The target is a TonB family protein from Rhodobacterales, possibly a single domain of it. The site in question spans one face of a helix and the edge of a neighbouring beta sheet. The binder was a nanobody, numbered here sequentially along its chain rather than by an antibody scheme.

Target sequence: SASAGRAAARYPQAVNRHLSRLRRPSARFDGAAVIAFTVGPGGGLAALGVARSSGSAEFDGLALEHLRRAVPFPDPPPGAQLSYSVTVRGR

Starting nanobody: EVQLVESGGGLVQTGDSLRLSCAASGSSSRFDAMAWFRQAPGKQRELVARVTNGGYELYADFAKVRFTISRDTAKQTVYLQMSSLRPEDTAVYYCAVDLRNLLYWGQGTQVTVSS

In silico complex, binder last:
Amino acid sequence: SASAGRAAARYPQAVNRHLSRLRRPSARFDGAAVIAFTVGPGGGLAALGVARSSGSAEFDGLALEHLRRAVPFPDPPPGAQLSYSVTVRGR
Amino acid sequence: EVQLVESGGGLVQTGDSLRLSCAASGSSSRFDAMAWFRQAPGKQRELVARVTNGGYELYADFAKVRFTISRDTAKQTVYLQMSSLRPEDTAVYYCAVDLRNLLYWGQGTQVTVSS
């Protein structure tokens, strides 16, 4: 239905807002990691990994932990995109 | 009223790059986020990338590391830099802005990637 389609189209918005409200990694690092993830049932993480390293293994680890701290994500409606990546910046 | 004007679409070859831009107007308030979506024939409209007012960027899985969203908040303009384009990226690309939990949509710009 139009309502279900509208809810699914708004799920990325909910995910983005959810992540943006979390405390960012506390690092003095002039760089960024790209982290890929998949939201699972009930807002868990079905997948998590580094899609592009920051060049620092330490910062990559902090970036992964940032995503782990986001659990639970908002519960995805039927038909929503579930797989995303996010750029996690040090500063 | 919110108005969105997309540009930059076109016909390109596999491996090419394109830069899409979208100028938003018609709101005295700053948009909460700006985004790109795409829709191929027979498929649902899907997120490509979204950036919040605070600069937090989110990408669809297929766009990771190949596409970069950016914005010029002074001009209320959002960009999508697309690289390593593939035929499966062929779609109408829509600009969207989020204002107080409502999405407003542009008319779309066609991107066609040939083999």
């Amino acid at each position: 239905s139009a309502s279900a389609g509208r809810a699914a189209a708004r799920y990325p918005q909910a995910v983005n807002r959810h992540l943006s409200r979390l405390r960012r990694p506390s690092a003095r690092f002039d760089g960024a990691a790209v982290i890929a993830f998949t939201v699972g049932p009930g807002g868990g993480l079905a997948a998590l990994g580094v899609a592009r390293s920051s060049g620092s293994a330490e910062f990559d680890g902090l970036a992964l932990e940032h995503l782990r701290r986001a659990v639970p994500f908002p519960d995805p409606p039927p038909g929503a995109q579930l797989s995303y990546s996010v750029t996690v910046r040090g500063r | 009223e919110v108005q969105l004007v997309e540009s930059g679409g076109g016909l390109v070859q596999t491996g090419d790059s394109l830069r899409l831009s979208c100028a938003a107007s018609g709101s005295s308030s700053r948009f909460d986020a700006m985004a790109w979506f795409r829709q191929a024939p027979g498929k649902q409209r899907e997120l490509v990338a979204r950036v919040t007012n605070g600069g937090y960027e989110l990408y669809a899985d297929f766009a990771k590391v190949r596409f970069t969203i950016s914005r010029d908040t002074a001009k209320q303009t959002v960009y999508l830099q697309m690289s390593s384009l593939r035929p499966e990226d062929t779609a109408v690309y829509y600009c969207a802005v989020d204002l107080r939990n409502l999405l407003y949509w542009g008319q779309g710009t066609q991107v066609t990637v040939s083999s």

All structures and outcomes here were computed, and only experiments could confirm them. Each design was built from the best one so far, the incumbent, and compared with it. Edits always refer to the nanobody.

## Design 1: R50->Y

The R50->Y variant was a keeper, predicted to bind better than the starting nanobody. This CDR2 arginine had hydrogen-bonded to target N16 and leaned against Q13, but it also put a positive charge near target R17. Tyrosine gave up the hydrogen bond and lay across target P12, Q13 and N16. Removing the repulsion and covering the proline with a ring probably both helped. This became the incumbent.

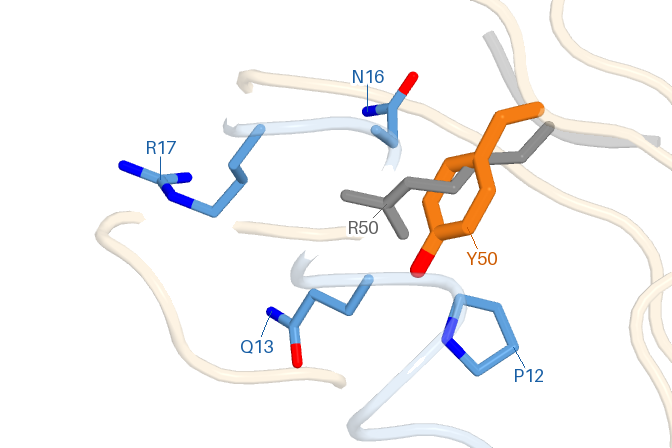
R50->Y, with the old side chain in gray, the new one in orange, and target P12, Q13, N16 and R17 in blue. In every panel, a dashed line is a polar contact in that particular model; only those that persist from model to model count as bonds in the text.

## Design 2: L58->I/Y59->D

The L58->I/Y59->D variant was a far worse predicted binder than the incumbent. In CDR2, isoleucine picked up target V15 and V86 but lost the leucine's contact with target F37, while aspartate kept the backbone hydrogen bond to target S85. Binder Y50 also left target P12, and binder E57 lost its salt bridge to target R89. Neither edit could be blamed individually.

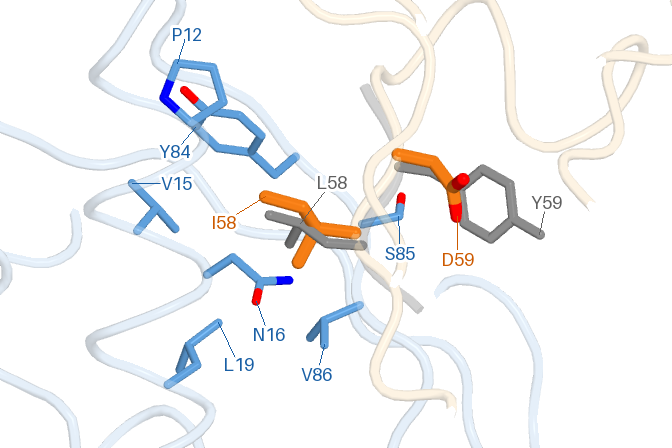
L58->I/Y59->D near target P12, V15, N16, L19, Y84, S85 and V86.

## Design 3: Y56->I/Y59->R

With Y56->I/Y59->R, the binder's modelled grip was much weaker. CDR2's Y56 had rested against target V86, whereas isoleucine only grazed it and its neighbours. Arginine preserved the backbone bond to target S85, but binder Y50 again lost target P12. Looser packing may explain the drop, though either edit could have caused it.

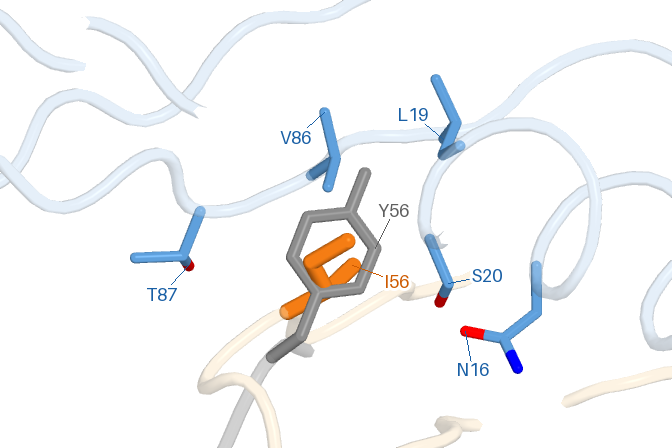
Y56->I beside target N16, L19, S20, V86 and T87.

## Design 4: L102->E

L102->E presumably left the binder on par with the incumbent. Leucine and glutamate alike only brushed target Q13 from this CDR3 position, so there was little contact to lose. The edit was not kept.

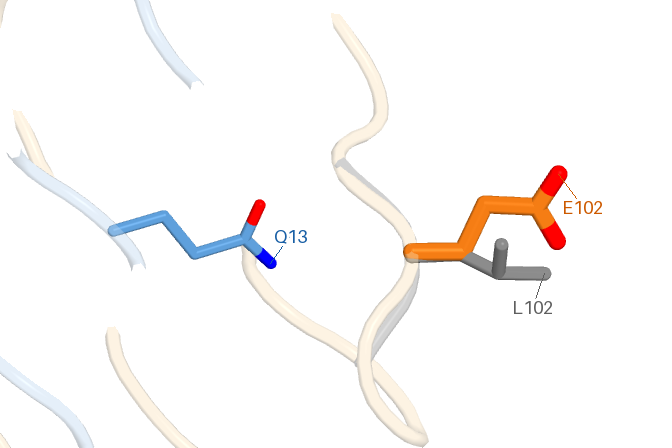
L102->E near target Q13.

## Design 5: N101->L/L103->N

Predicted binding strength for N101->L/L103->N was far below the incumbent's. In CDR3, N101 had hydrogen-bonded to target Q13 and R17, and L103 had nestled against Q13. The new leucine hardly reached R17, and the new asparagine bonded to target R10 instead. Binder D98 also lost its hold on Q13 and R17. Together, the edits seem to have dismantled a polar network that the new bond could not replace.

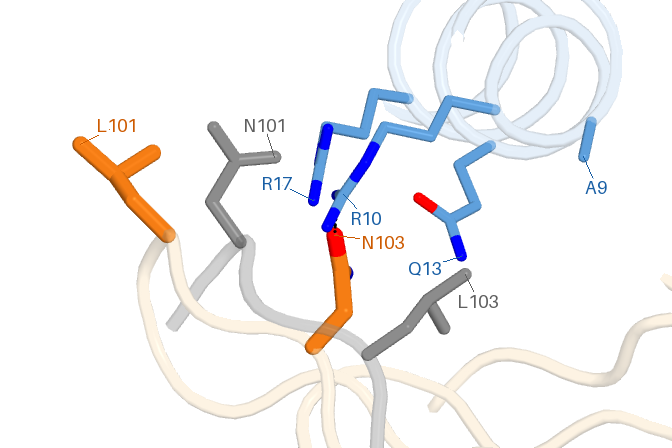
N101->L/L103->N with target A9, R10, Q13 and R17.

## Design 6: L103->V

The L103->V variant was dropped, with much worse predicted binding. The shorter valine scarcely reached target Q13. Binder D98 gained packing against Q13 but lost its salt bridge to target R17. Leucine's length may therefore help hold CDR3 where that charge pair can form.

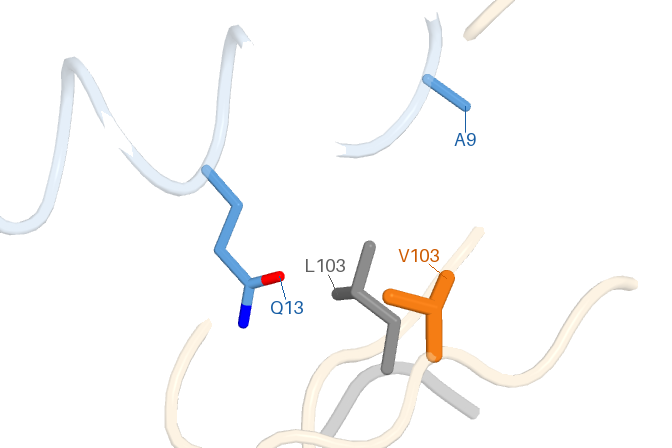
L103->V beside target A9 and Q13.

## Design 7: R30->G

The R30->G variant was expected to bind about as well as the incumbent. Neither residue made lasting contact with the target from this CDR1 position, which probably explains the indifference. The incumbent stayed.

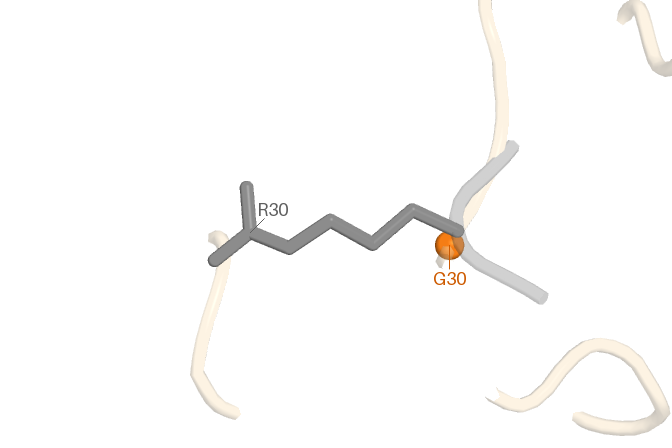
R30->G, with no target residue close enough to be drawn.

## Design 8: D98->G

With D98->G, the binder was predicted to hold the target far less well. This CDR3 aspartate had supplied a hydrogen bond to target Q13 and the salt bridge to R17. Glycine has no side chain to offer either, and the variant could not be placed reliably on the target.

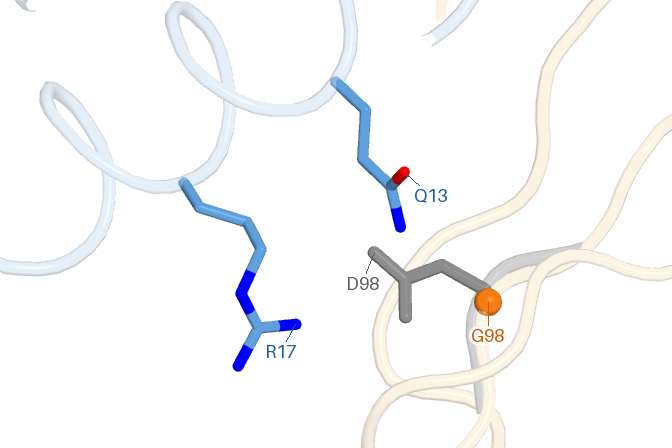
D98->G laid onto the earlier design's pose, with target Q13 and R17.

## Design 9: D98->Q

D98->Q presumably made the binder greatly inferior to the incumbent. Again the binding position was too uncertain to read contacts from. Glutamine can hydrogen-bond, but it is longer than aspartate and neutral, suggesting that target R17 needs a well-placed negative charge rather than just a polar partner.

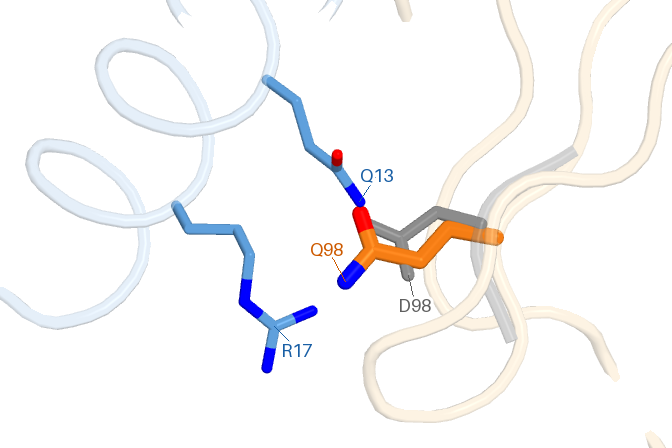
D98->Q superimposed on the earlier design's pose, beside target Q13 and R17.

## Design 10: Y50->H

Computed binding strength for Y50->H was lower than the incumbent's. Histidine hydrogen-bonded to target N16 and still met Q13, but no longer covered P12. Farther along, binder D61 lost its backbone pairing with target S83. The added polar bonding apparently did not repay those losses, so tyrosine stayed.

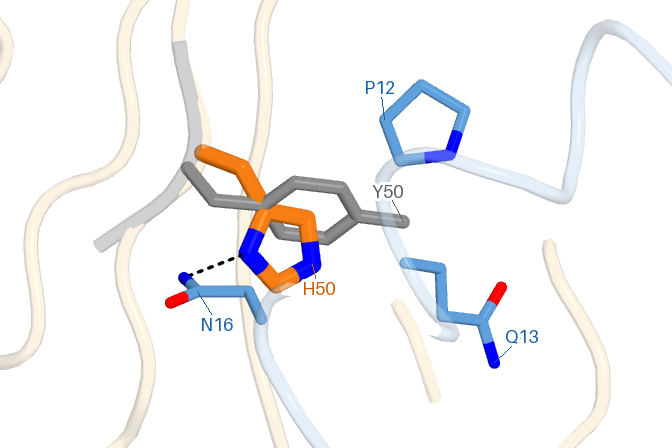
Y50->H against target P12, Q13 and N16.

## Design 11: R30->G/Y56->M

The R30->G/Y56->M variant was kept, being predicted to bind better. Position 30 remained out of contact. Where tyrosine had rested only on target V86, methionine reached N16, L19 and S20 too, and binder E57 drew closer to target T87. Since R30->G alone had been neutral, the gain probably came from methionine, whose flexible, nonpolar chain suits the gap between helix and strand. This was the new incumbent.

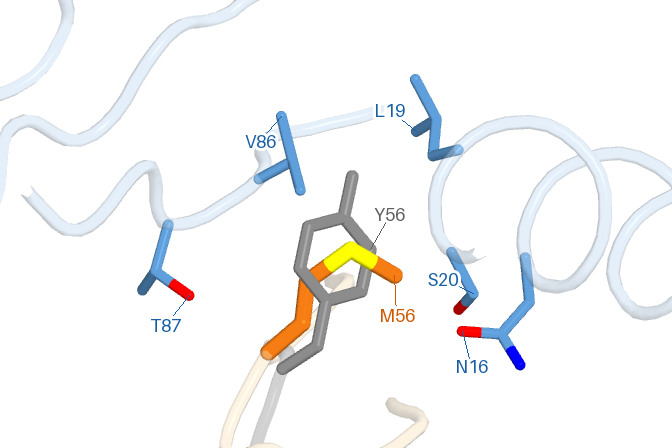
Y56->M among target N16, L19, S20, V86 and T87.

## Design 12: G55->R/L58->F

The G55->R/L58->F variant was a much poorer predicted binder than the incumbent. CDR2's G55 had made a backbone hydrogen bond to target R89, which the like-charged arginine only skimmed. Phenylalanine reached target L19 but lost F37 and Y84, and binder M56 came away from target N16 and L19. Charge, bulk or both could have been responsible.

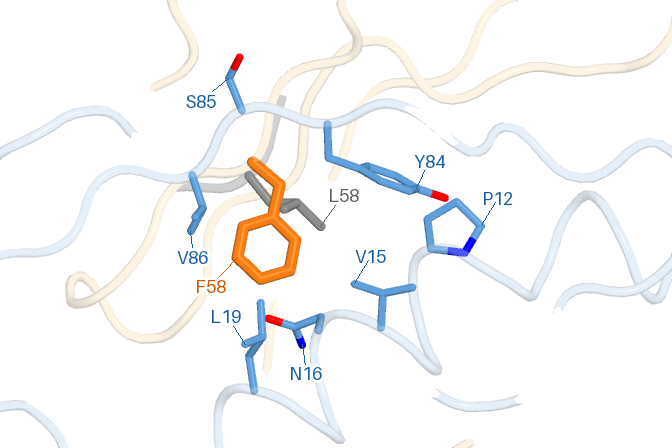
L58->F near target P12, V15, N16, L19, Y84, S85 and V86.

## Design 13: Y50->R

With Y50->R, the modelled grip weakened sharply. Restoring arginine brought back the hydrogen bond to target N16 but sacrificed contact with P12. Binder M56 and N101 also lost packing against target N16 and R17, respectively. As with histidine, a bond to N16 seemed a poor trade for tyrosine's fit.

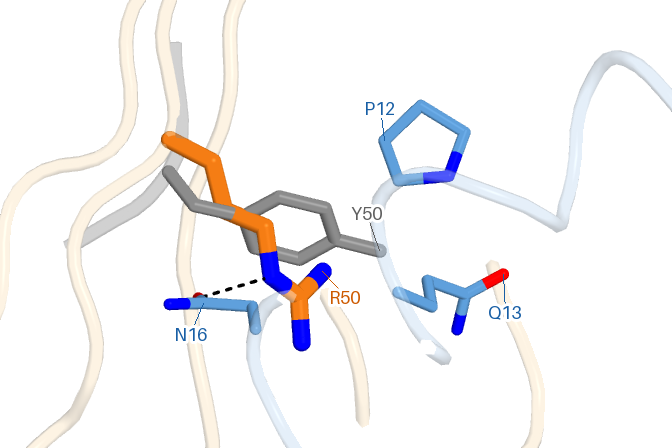
Y50->R beside target P12, Q13 and N16.

## Design 14: Y50->W

Y50->W presumably left the binder inferior to the incumbent. Tryptophan touched target Q13 and hydrogen-bonded to N16, yet it too missed P12. An aromatic ring was evidently not enough. Of the residues tried here, only tyrosine reached the proline, a plausible source of its advantage.

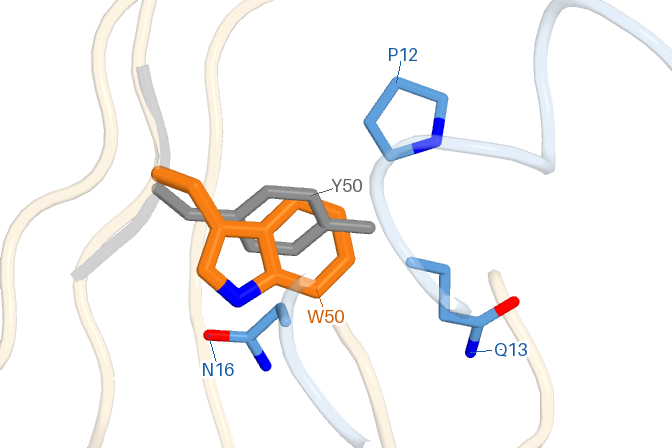
Y50->W against target P12, Q13 and N16.

## Design 15: M56->L

Predicted binding strength for M56->L was level with the incumbent's. Leucine lost target N16 but kept L19, S20 and V86, suggesting that filling this mostly nonpolar patch mattered more than methionine itself. Elsewhere, binder E57 loosened from target T87 while the framework gained contacts. Methionine was retained.

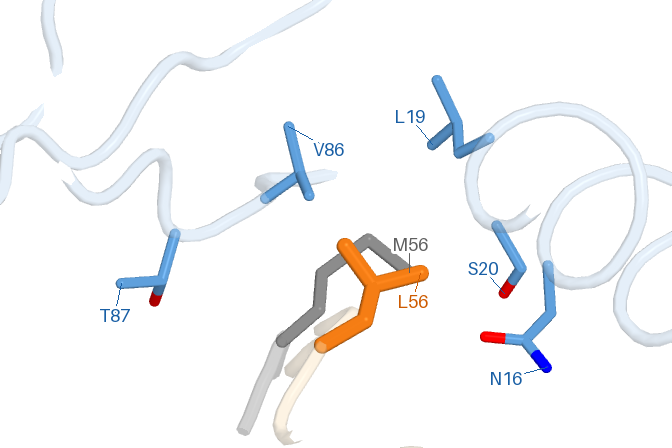
M56->L among target N16, L19, S20, V86 and T87.

## Design 16: L58->F

The L58->F variant was discarded, with far worse predicted binding. Leucine had fitted among target V15, N16, F37, Y84 and V86. Phenylalanine gained L19 but lost V15, F37 and Y84, and binder M56 again lost target N16 and L19. The ring was probably too bulky for this pocket, and it did this damage without G55->R.

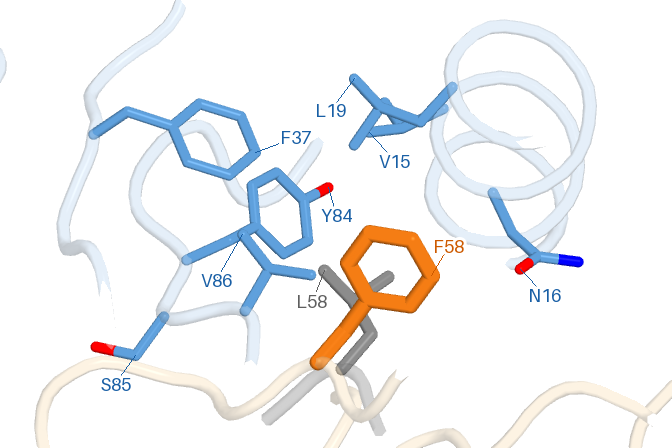
L58->F with target V15, N16, L19, F37, Y84, S85 and V86.

## Design 17: L102->E

This time, the L102->E variant was a better predicted binder than the incumbent, and it was kept. Glutamate still only brushed target Q13, while the binder's framework residues F37, Q44 and R45 gained contacts with target A9, A8 and G5, respectively. The local contacts explained neither the gain nor why the same edit had been neutral earlier.

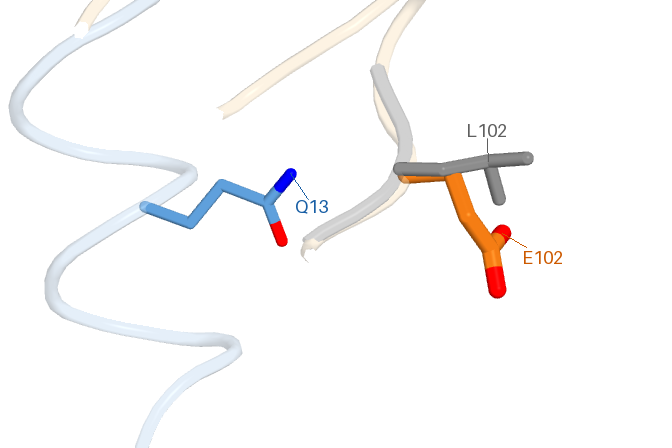
L102->E beside target Q13.

## What the predictions favor

The best design overall was design 17, carrying R30->G/R50->Y/Y56->M/L102->E. It was predicted to bind far better than the starting nanobody, with a confidently modelled interface.

Final nanobody: EVQLVESGGGLVQTGDSLRLSCAASGSSSGFDAMAWFRQAPGKQRELVAYVTNGGMELYADFAKVRFTISRDTAKQTVYLQMSSLRPEDTAVYYCAVDLRNELYWGQGTQVTVSS

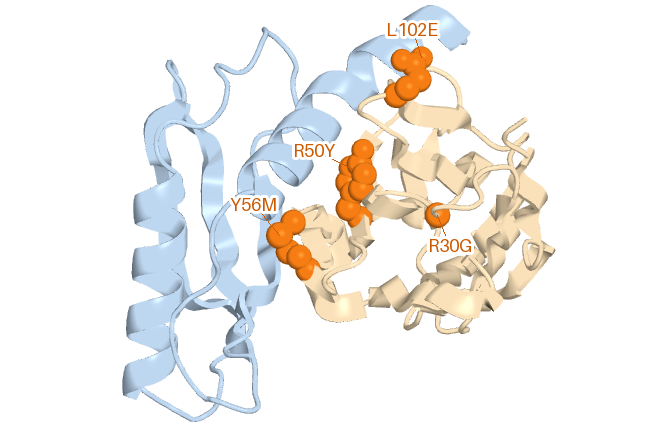
The final complex, with the target in pale blue, the binder in pale orange, and side chains that differ from the start as orange spheres.

Along the target's helix, the predictions favored tyrosine at binder position 50, covering P12, Q13 and N16. Target Q13 and R17 were best served by aspartate at binder 98, supported by leucine at 103 and perhaps asparagine at 101. Glutamate at 102 helped in only one background, and position 30 appeared unimportant.

Between helix and sheet, the predictions favored well-fitted nonpolar side chains: methionine or leucine at binder 56 against target L19, S20 and V86, and leucine at 58 against target F37, Y84 and V86. Along the sheet's edge, binder E57, Y59 and D61 paired backbone to backbone with target T87, S85 and S83, and E57 added a salt bridge to target R89.

The changes to avoid, by these predictions, were removing the charge at binder 98, shortening the leucine at 103, crowding 58 with phenylalanine, and trading tyrosine's fit at 50 for a hydrogen bond to target N16.